Side-chain swaps in a minibinder against a cyanobacterial tetratricopeptide repeat protein

The target was a tetratricopeptide repeat protein from Cyanobacteriota, or possibly one domain of it.

Target sequence: MQGDQNCYESHEWNWQLYTKTGNQRMQANLYQEAQQAYQQAVDLAKSLLSQAKHTATHPDAIHVYVVSCHNLADCFLAMGDARQAEAILQQAYTEIIDTMNQSSFSKDLRFEALKALKIASCEMHSFYQQQNQLTSANKVMQDAIASAKVFLAQFQIQQIYP

Starting binder sequence: MSIEAYQTIFFQVNFLLDHAKRFSEESGDPERIREVNAGVIRISLAVLDTADNGDTDEVYERIARDARDASGDGSEDAKIFLGAAKRLYDLLN

Modelled complex:
């Protein structure tokens, strides 16, 4: 218990520090410094999510990852870098879909990913509306609905919560 | 579909899934847990179908049937399921 749990908690503490640093730099309009801090937060959040997948614990790790990606996207948008903002928003969305669709992951983690799907798809929708890409904005919503239906259909005969 | 309708669809699905989780944690009856889970899945799929289907009366009636099958008449679970259906129906009409 001690080794793996302490590693997760240590990485989570560092994730909080980088996130707070990123937020402080954003508030000071120091966008390059904010970007560096948020990138460290994304990297730590990816490691936390990997540990959650492996240990079948900490199903909230998907939300930590998505928030980190969205903070970095906001930073890119403040810098005028819509292309990198789009890339990191798509990265979060893809991770959610991959997590939902991996049957070897805990059901708690996969269902938390479904909750994250609403948040990430709404953020992508907002981004595409901002960029005046209305066809893409509508497609994100349609694709998310389809993904949720495919996911939930697996449980029509399988119990979701014991 | 509007973003508001989209957000409401997912809110109702997440609300129903949260109910299934709470019920499984609080109930000591495995058979009731299976019934509630099956009902939540069927109703959630019906809620998601409103994005593809413009007939909200049909979806509402399907949800009402599934709520009765999953929970029995007059139960607290039935009220929760029908409340979700009512909120969605009001939004879309």
């Amino acid at each position: 218990m001690q080794g793996d749990q302490n590693c997760y908690e240590s990485h989570e503490w560092n994730w909080q520090l980088y996130t707070k640093t990123g937020n402080q730099r954003m508030q000071a309009n120091l966008y390059q410094e904010a970007q560096q801090a948020y990138q460290q937060a994304v990297d730590l959040a990816k490691s936390l999510l990997s540990q959650a997948k492996h240990t079948a614990t900490h199903p909230d790790a998907i939300h930590v990852y998505v928030v980190s990606c969205h903070n970095l996207a906001d930073c890119f948008l403040a810098m005028g870098d819509a292309r990198q903002a789009e890339a990191i928003l798509q990265q979060a969305y893809t991770e959610i879909i991959d997590t939902m669709n991996q049957s070897s992951f805990s059901k708690d983690l996969r269902f938390e990913a479904l909750k994250a799907l609403k948040i990430a798809s709404c953020e992508m929708h907002s981004f595409y509306q901002q960029q005046n890409q209305l066809t893409s904005a509508n497609k994100v919503m349609q694709d998310a609905i389809a993904s949720a239906k495919v996911f939930l259909a697996q449980f029509q005969i399988q119990q979701i919560y014991p | 579909m509007s973003i508001e309708a989209y957000q409401t669809i997912f809110f109702q699905v997440n609300f129903l899934l949260d109910h299934a989780k709470r019920f499984s944690e609080e109930s000591g009856d495995p058979e009731r847990i299976r019934e509630v889970n099956a009902g939540v899945i069927r109703i959630s799929l019906a809620v998601l179908d409103t994005a593809d289907n413009g007939d909200t009366d049909e979806v509402y009636e399907r949800i009402a049937r599934d709520a009765r099958d999953a929970s029995g008449d007059g139960s607290e679970d039935a009220k929760i399921f029908l409340g979700a259906a009512k909120r969605l129906y009001d939004l879309l009409n």

All structures and effects reported here came from computational prediction, not from measurement.

(1) The binder swaps I9→V, I33→L and L45→F gave a mutant predicted to bind far worse than the starting design. No reliable complex was modelled. L45 had rested against target K149, L152 and Q156, where a rigid aromatic ring may fit poorly. I33 had met target P162 and I9 had grazed target I145, so either could also have contributed.

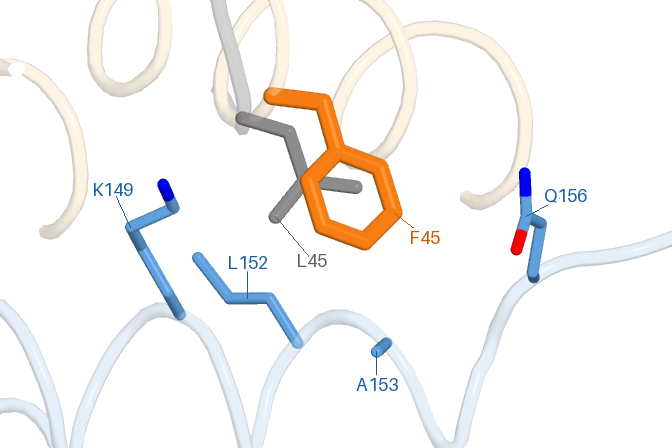
L45→F near target K149, L152 and Q156, with the old side chain gray, the new one orange and target residues blue. These views use one predicted model apiece and draw its polar contacts as dashes; the text follows the consensus of the predictions, so the two can differ.

(2) With Y6→K, F10→M and L48→R, the mutant greatly underperformed in silico and could not be placed reliably. Binder Y6 and F10, on helix 1, and L48, on helix 2, had converged on target I145 and covered neighboring A144 and A148. Removing aromatic rings and bringing positive charges to this nonpolar patch probably disrupted it.

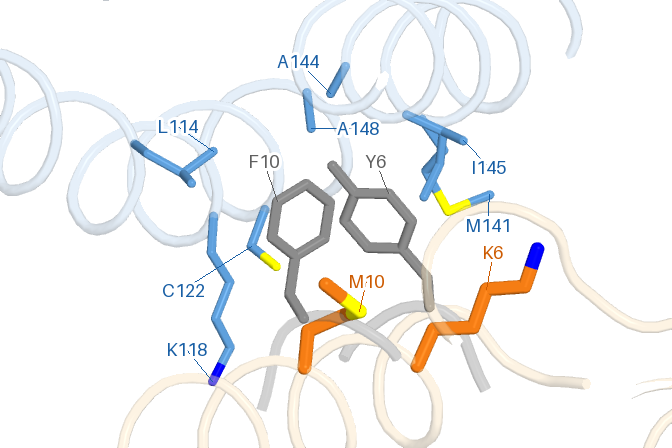
F10→M and Y6→K near target K118, M141 and I145, with the mutant laid onto the earlier design's pose.

(3) A20→G, S24→A and N37→S left the ranking about the same. Binder A24 still met target Y161, but G20 only brushed it, and S37 lacked the hydrogen bond that N37 had made to the Y161 backbone. Contacts with the target's terminal loop thus appeared to tolerate some trimming.

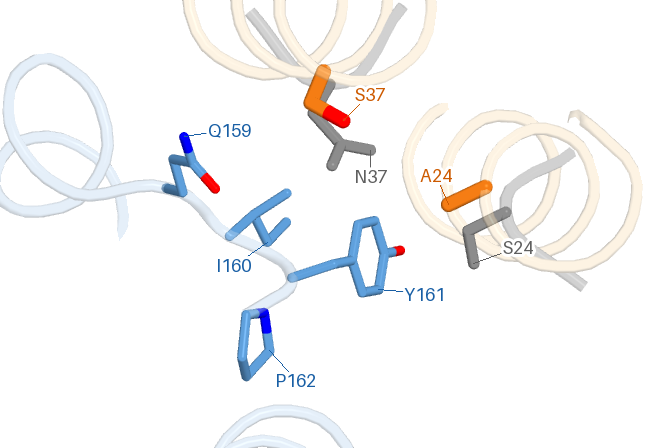
N37→S and S24→A beside target Q159, I160 and Y161.

(4) The combination L17→Q, R34→D and L48→Y was computed to be unfavorable. Binder Q17 kept target F111 but lost L152, while D34 gave up a faint contact with target Q159. Y48 retained the leucine's partners and added L152, yet binder Y6 lost target A144 and F10 lost I145. The larger ring may have unsettled the nonpolar cluster, and glutamine may have suited its hydrophobic surroundings poorly.

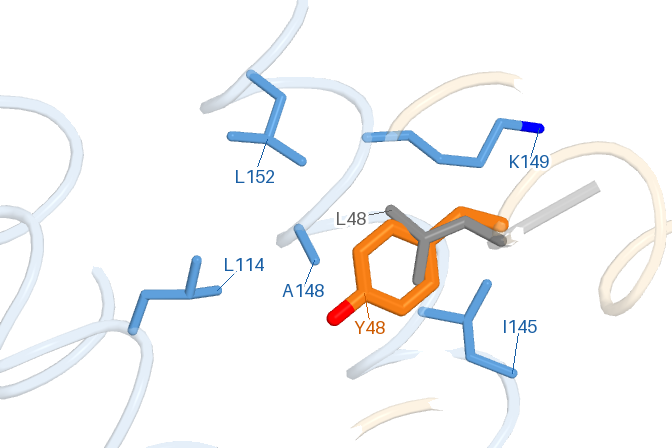
L48→Y among target I145, A148, K149 and L152.

(5) A mutant carrying I3→T, Y6→I and L48→E was expected to be a far weaker binder, and yielded no dependable bound structure. Binder I3 had lain against target H125, and Y6 had spanned target S121, C122, M141, A144 and I145. Isoleucine probably could not cover the same area, while burying glutamate at binder position 48 would be costly.

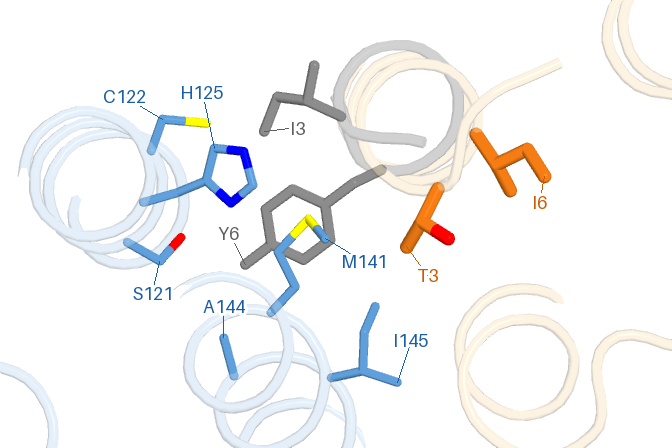
Y6→I and I3→T near target S121, H125 and M141, with the mutant laid onto the earlier design's pose.

(6) Y6→F, D57→A and G74→D were computed to be roughly neutral. Binder F6 lost the hydrogen bond to target S121 but kept the ring's other contacts, suggesting that the ring mattered more than its hydroxyl. Binder M1 and I3 also reached target M141. Positions 57 and 74 lay off the interface, and the starting design remained the current lead.

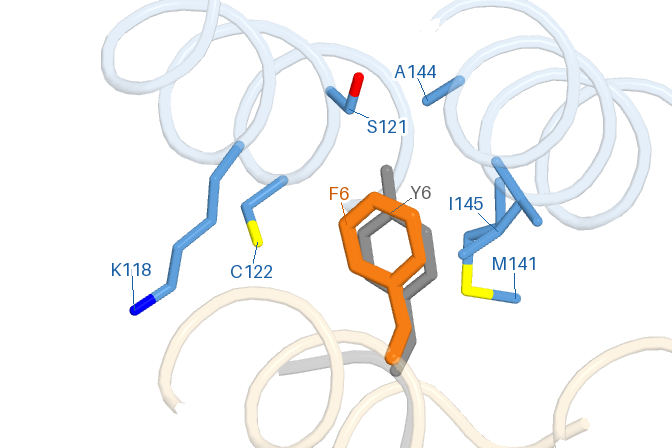
Y6→F among target S121, C122, M141, A144 and I145.

(7) After K21→F, I33→V and L45→E, the design ranked far worse. Binder F21 lay against target K107 and D108, but lost the lysine's salt bridge to D108 and its contact with Y161. E45 kept only target L152, and V33 no longer met P162. Binder A20 and N37 also lost their interactions with Y161. Removing an ion pair while charging a nonpolar contact could explain the decline.

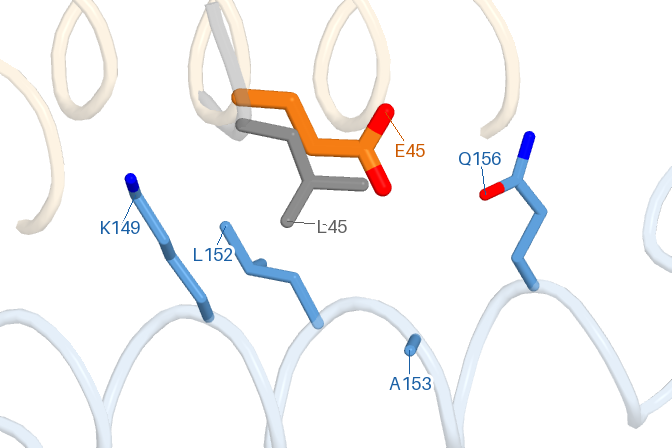
L45→E facing target K149, L152 and Q156.

(8) Y6→F, F15→H and S24→A together were predicted to bind far worse, with no trustworthy placement on the target. Y6→F and S24→A had each appeared in a neutral mutant, which cast suspicion on F15→H or on the combination. Binder F15 had made no steady target contact, so the interface did not explain the result. An effect on the binder's own fold was possible.

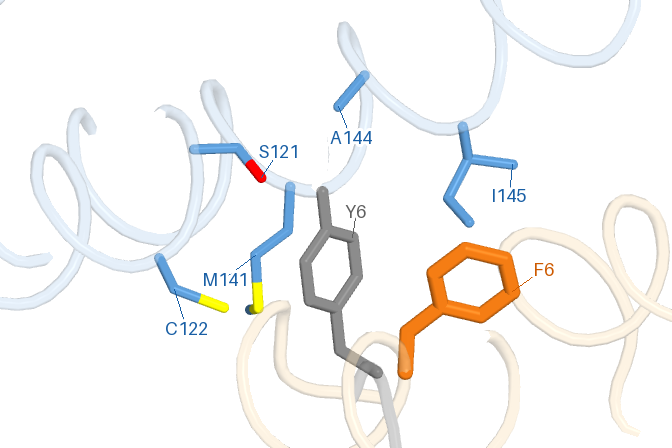
Y6→F near target S121, M141 and I145, with the mutant laid onto the earlier design's pose.

(9) The swaps Y6→E, K21→E and L48→A were computed to be highly unfavorable, and the bound arrangement was uncertain. Glutamate replaced the binder ring that had covered target M141 and A144, while alanine shortened the side chain over target I145 and A148. The charge reversal at binder position 21 would also be expected to repel target D108.

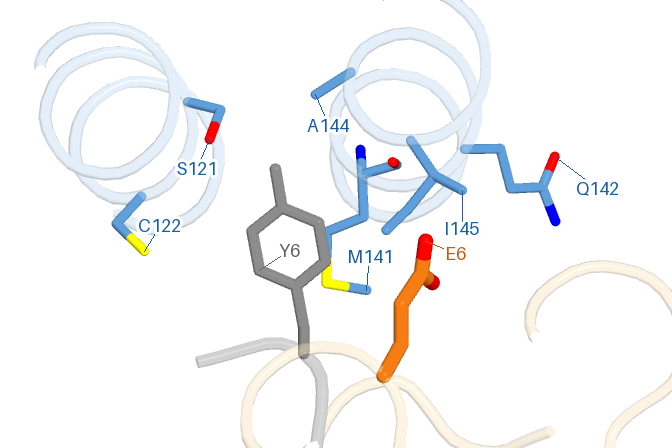
Y6→E near target S121, M141 and I145, with the mutant laid onto the earlier design's pose.

(10) The mutant with Y6→F, Q7→E and Q12→L outperformed the starting design in silico and became the current lead. Binder F6 kept the tyrosine's contacts apart from its hydrogen bond, M1 and I3 gained target M141, and I9 settled against target I145. E7, like Q7, met target K118 and C122. Its charge may have complemented K118, although no salt bridge was modelled. L12 made no steady target contact, and no single swap could be credited.

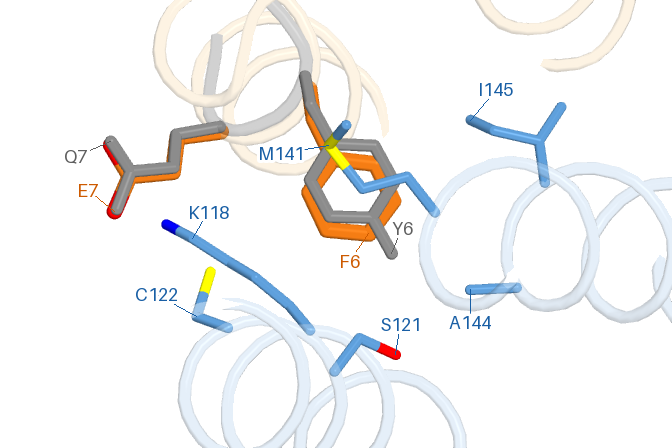
Y6→F and Q7→E beside target K118, S121, C122 and M141.

(11) L45→E, L48→M and D49→I, all on helix 2, were expected to give a far weaker binder than the current lead. Binder E45 formed a hydrogen bond to target Q156 but lost K149, and I49 could not replace the aspartate's salt bridge to K149. M48 kept the leucine's partners. The new hydrogen bond apparently did not offset the looser hold on K149.

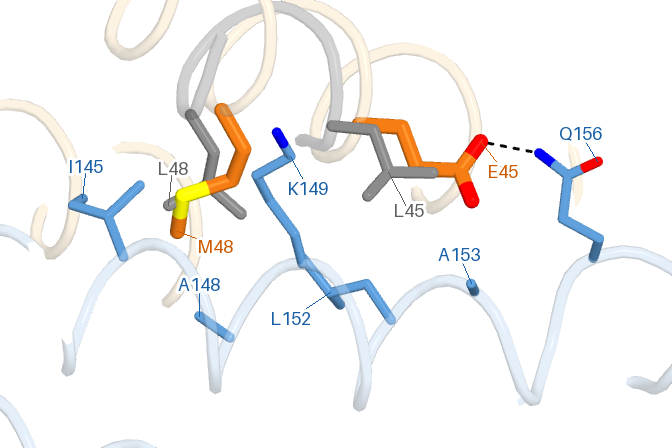
L48→M and L45→E along target I145, K149, L152 and Q156.

(12) With I9→S, F10→W and I41→V, the mutant ranked worse. Binder W10 extended to target L114 and A144, and V41 still met target F155, Q156 and I160. However, S9 lost target I145, and binder L17 lost target L152. These nonpolar losses may have outweighed the wider reach of tryptophan.

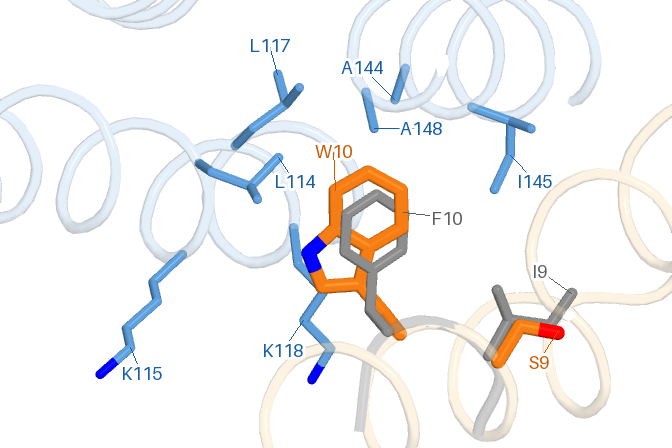
F10→W and I9→S near target L114, L117, K118 and I145.

(13) I3→P, I41→V and L48→Q greatly underperformed in silico, leaving no credible model of the complex. Binder I3 had covered target H125 and M141, which the compact proline ring might not reach. V41 shortened a contact with target F155 and I160, and Q48 brought a polar amide to the patch around target I145. Any of these could have contributed.

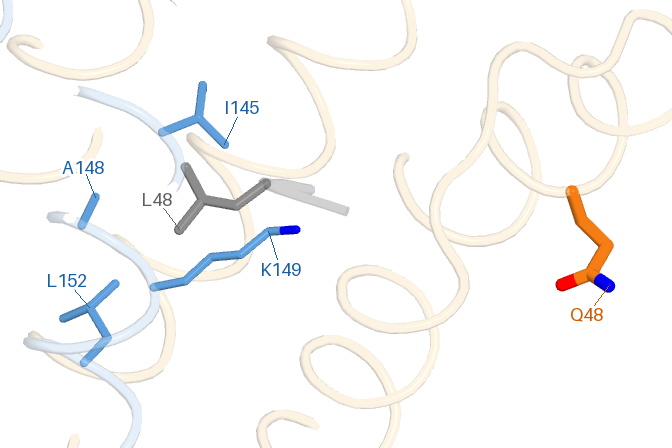
L48→Q near target I145, A148 and K149, with the mutant laid onto the earlier design's pose.

(14) K21→R, S24→A and I41→L produced no clear change in predicted binding and were not kept. Binder R21 and A24 both met target Y161, but the salt bridge to D108 disappeared. L41 kept the isoleucine's partners and added target L152. Either the salt bridge was dispensable or extra nonpolar contact compensated for it.

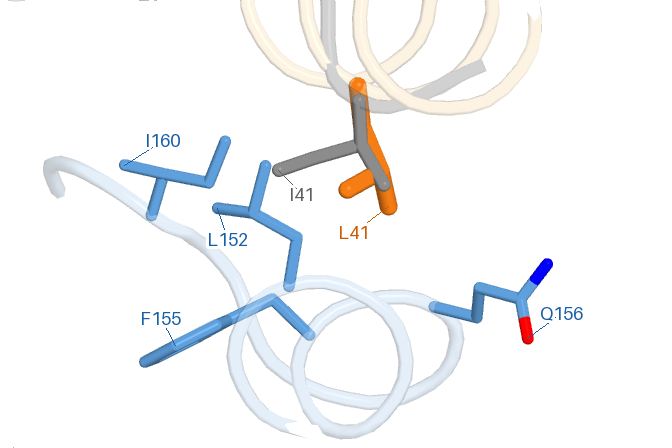
I41→L among target L152, F155, Q156 and I160.

(15) The mutant bearing E7→D, A20→F and L48→M was predicted to bind far worse. The shorter binder D7 kept target K118 but lost C122, while M48 retained the leucine's partners. F20 met target Y161, but binder K21 and N37 lost their interactions with that residue, and I41 lost target I160. The bulky ring may have displaced the target's terminal loop.

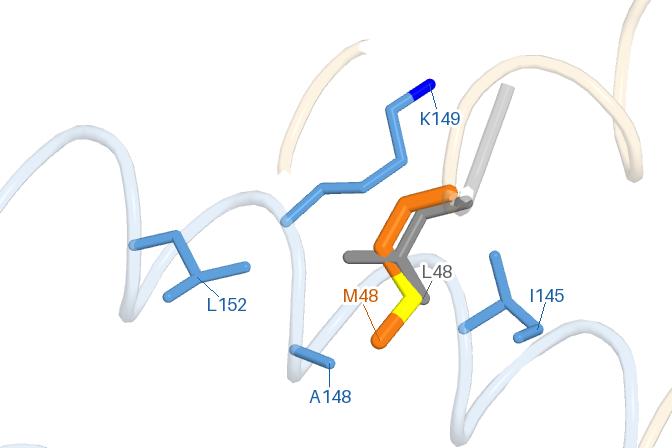
L48→M against target I145, A148, K149 and L152.

(16) E7→P, I9→L and A51→Q ranked far worse. Binder P7 kept target C122 but lost K118, and proline, which lacks a backbone NH, may have distorted helix 1. L9 only skimmed target I145. Q51 still met I145, but placed a larger, polar group beside it.

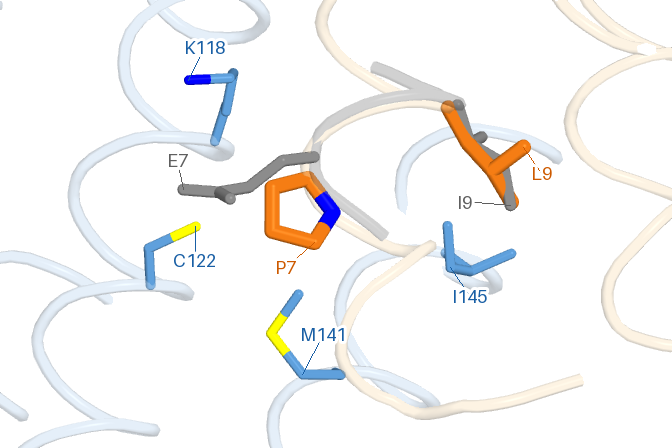
E7→P and I9→L near target K118, C122 and I145.

(17) I33→V, S71→L and D73→E gave a mutant predicted to bind far better, and it became the current lead. The contacts did not explain the gain. Binder V33, like I33, only grazed target Q159, Y161 and P162, and neither position 71 on helix 3 nor loop position 73 made steady target contact. Leucine favors helices more than serine does, so an effect on the binder's fold was conceivable. I33→V had also appeared in the unfavorable mutant 7, and no swap was tested alone.

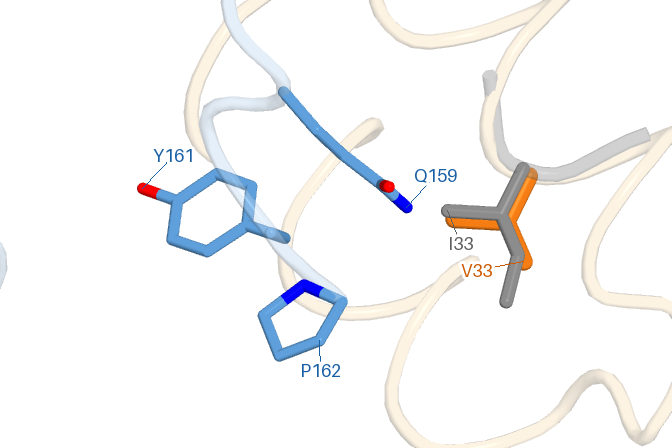
I33→V near target Q159, Y161 and P162.

(18) F6→Y, E7→Q and L17→V ranked level with the current lead and were not kept. Binder Y6 regained its hydrogen bond to target S121, Q7 still met target K118 and C122, and V17 kept target F111 but lost L152. Restoring the original residues at positions 6 and 7 thus carried no evident cost in this combination.

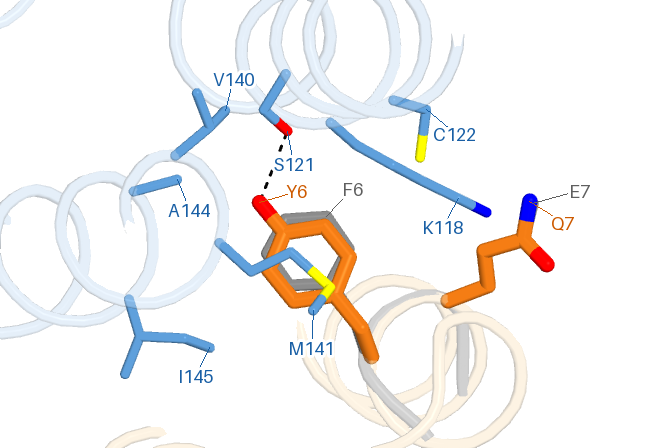
F6→Y and E7→Q beside target K118, S121, C122 and M141.

Mutant 17 was the best design overall. It carried Y6→F, Q7→E, Q12→L, I33→V, S71→L and D73→E, had a confidently modelled interface, and was predicted to bind far better than the starting design.

Final binder sequence: MSIEAFETIFFLVNFLLDHAKRFSEESGDPERVREVNAGVIRISLAVLDTADNGDTDEVYERIARDARDALGEGSEDAKIFLGAAKRLYDLLN

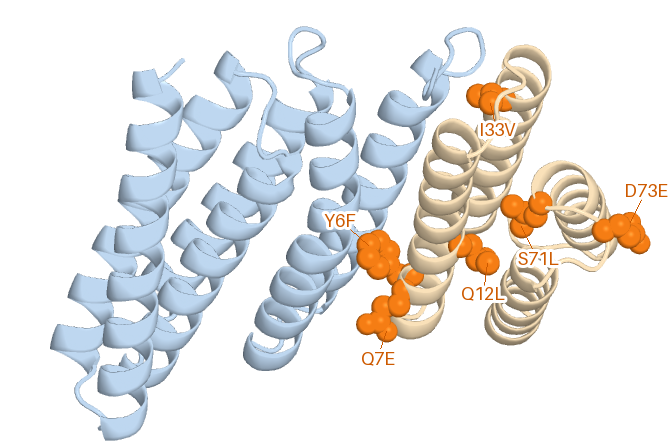
The whole final complex, with the target pale blue, the binder pale orange and side chains that differ from the start shown as orange spheres.

The predictions favored nonpolar coverage of the target helix bearing M141, A144, I145, A148 and L152. On the binder, this meant phenylalanine or tyrosine at position 6, phenylalanine at 10 and leucine at 45 and 48, flanked by I3, I9 and A51. Isoleucine or leucine served at position 41, against target F155 and I160. Every mutant that replaced L45 or L48, or removed the ring at position 6, ranked worse, although each also carried other swaps.

Around this core, the favored designs paired binder D49 and D52 with target K149, D18 with target K115, and K21 with target D108, though the last pair was lost in a neutral mutant. Glutamate or glutamine suited binder position 7, and small residues suited positions 20 and 24 beside target Y161. The predictions argued against charged or polar side chains in the nonpolar core, proline in helix 1 and bulk at position 20. They also suggested attention to residues off the interface, since the largest computed gain came without any new target contact.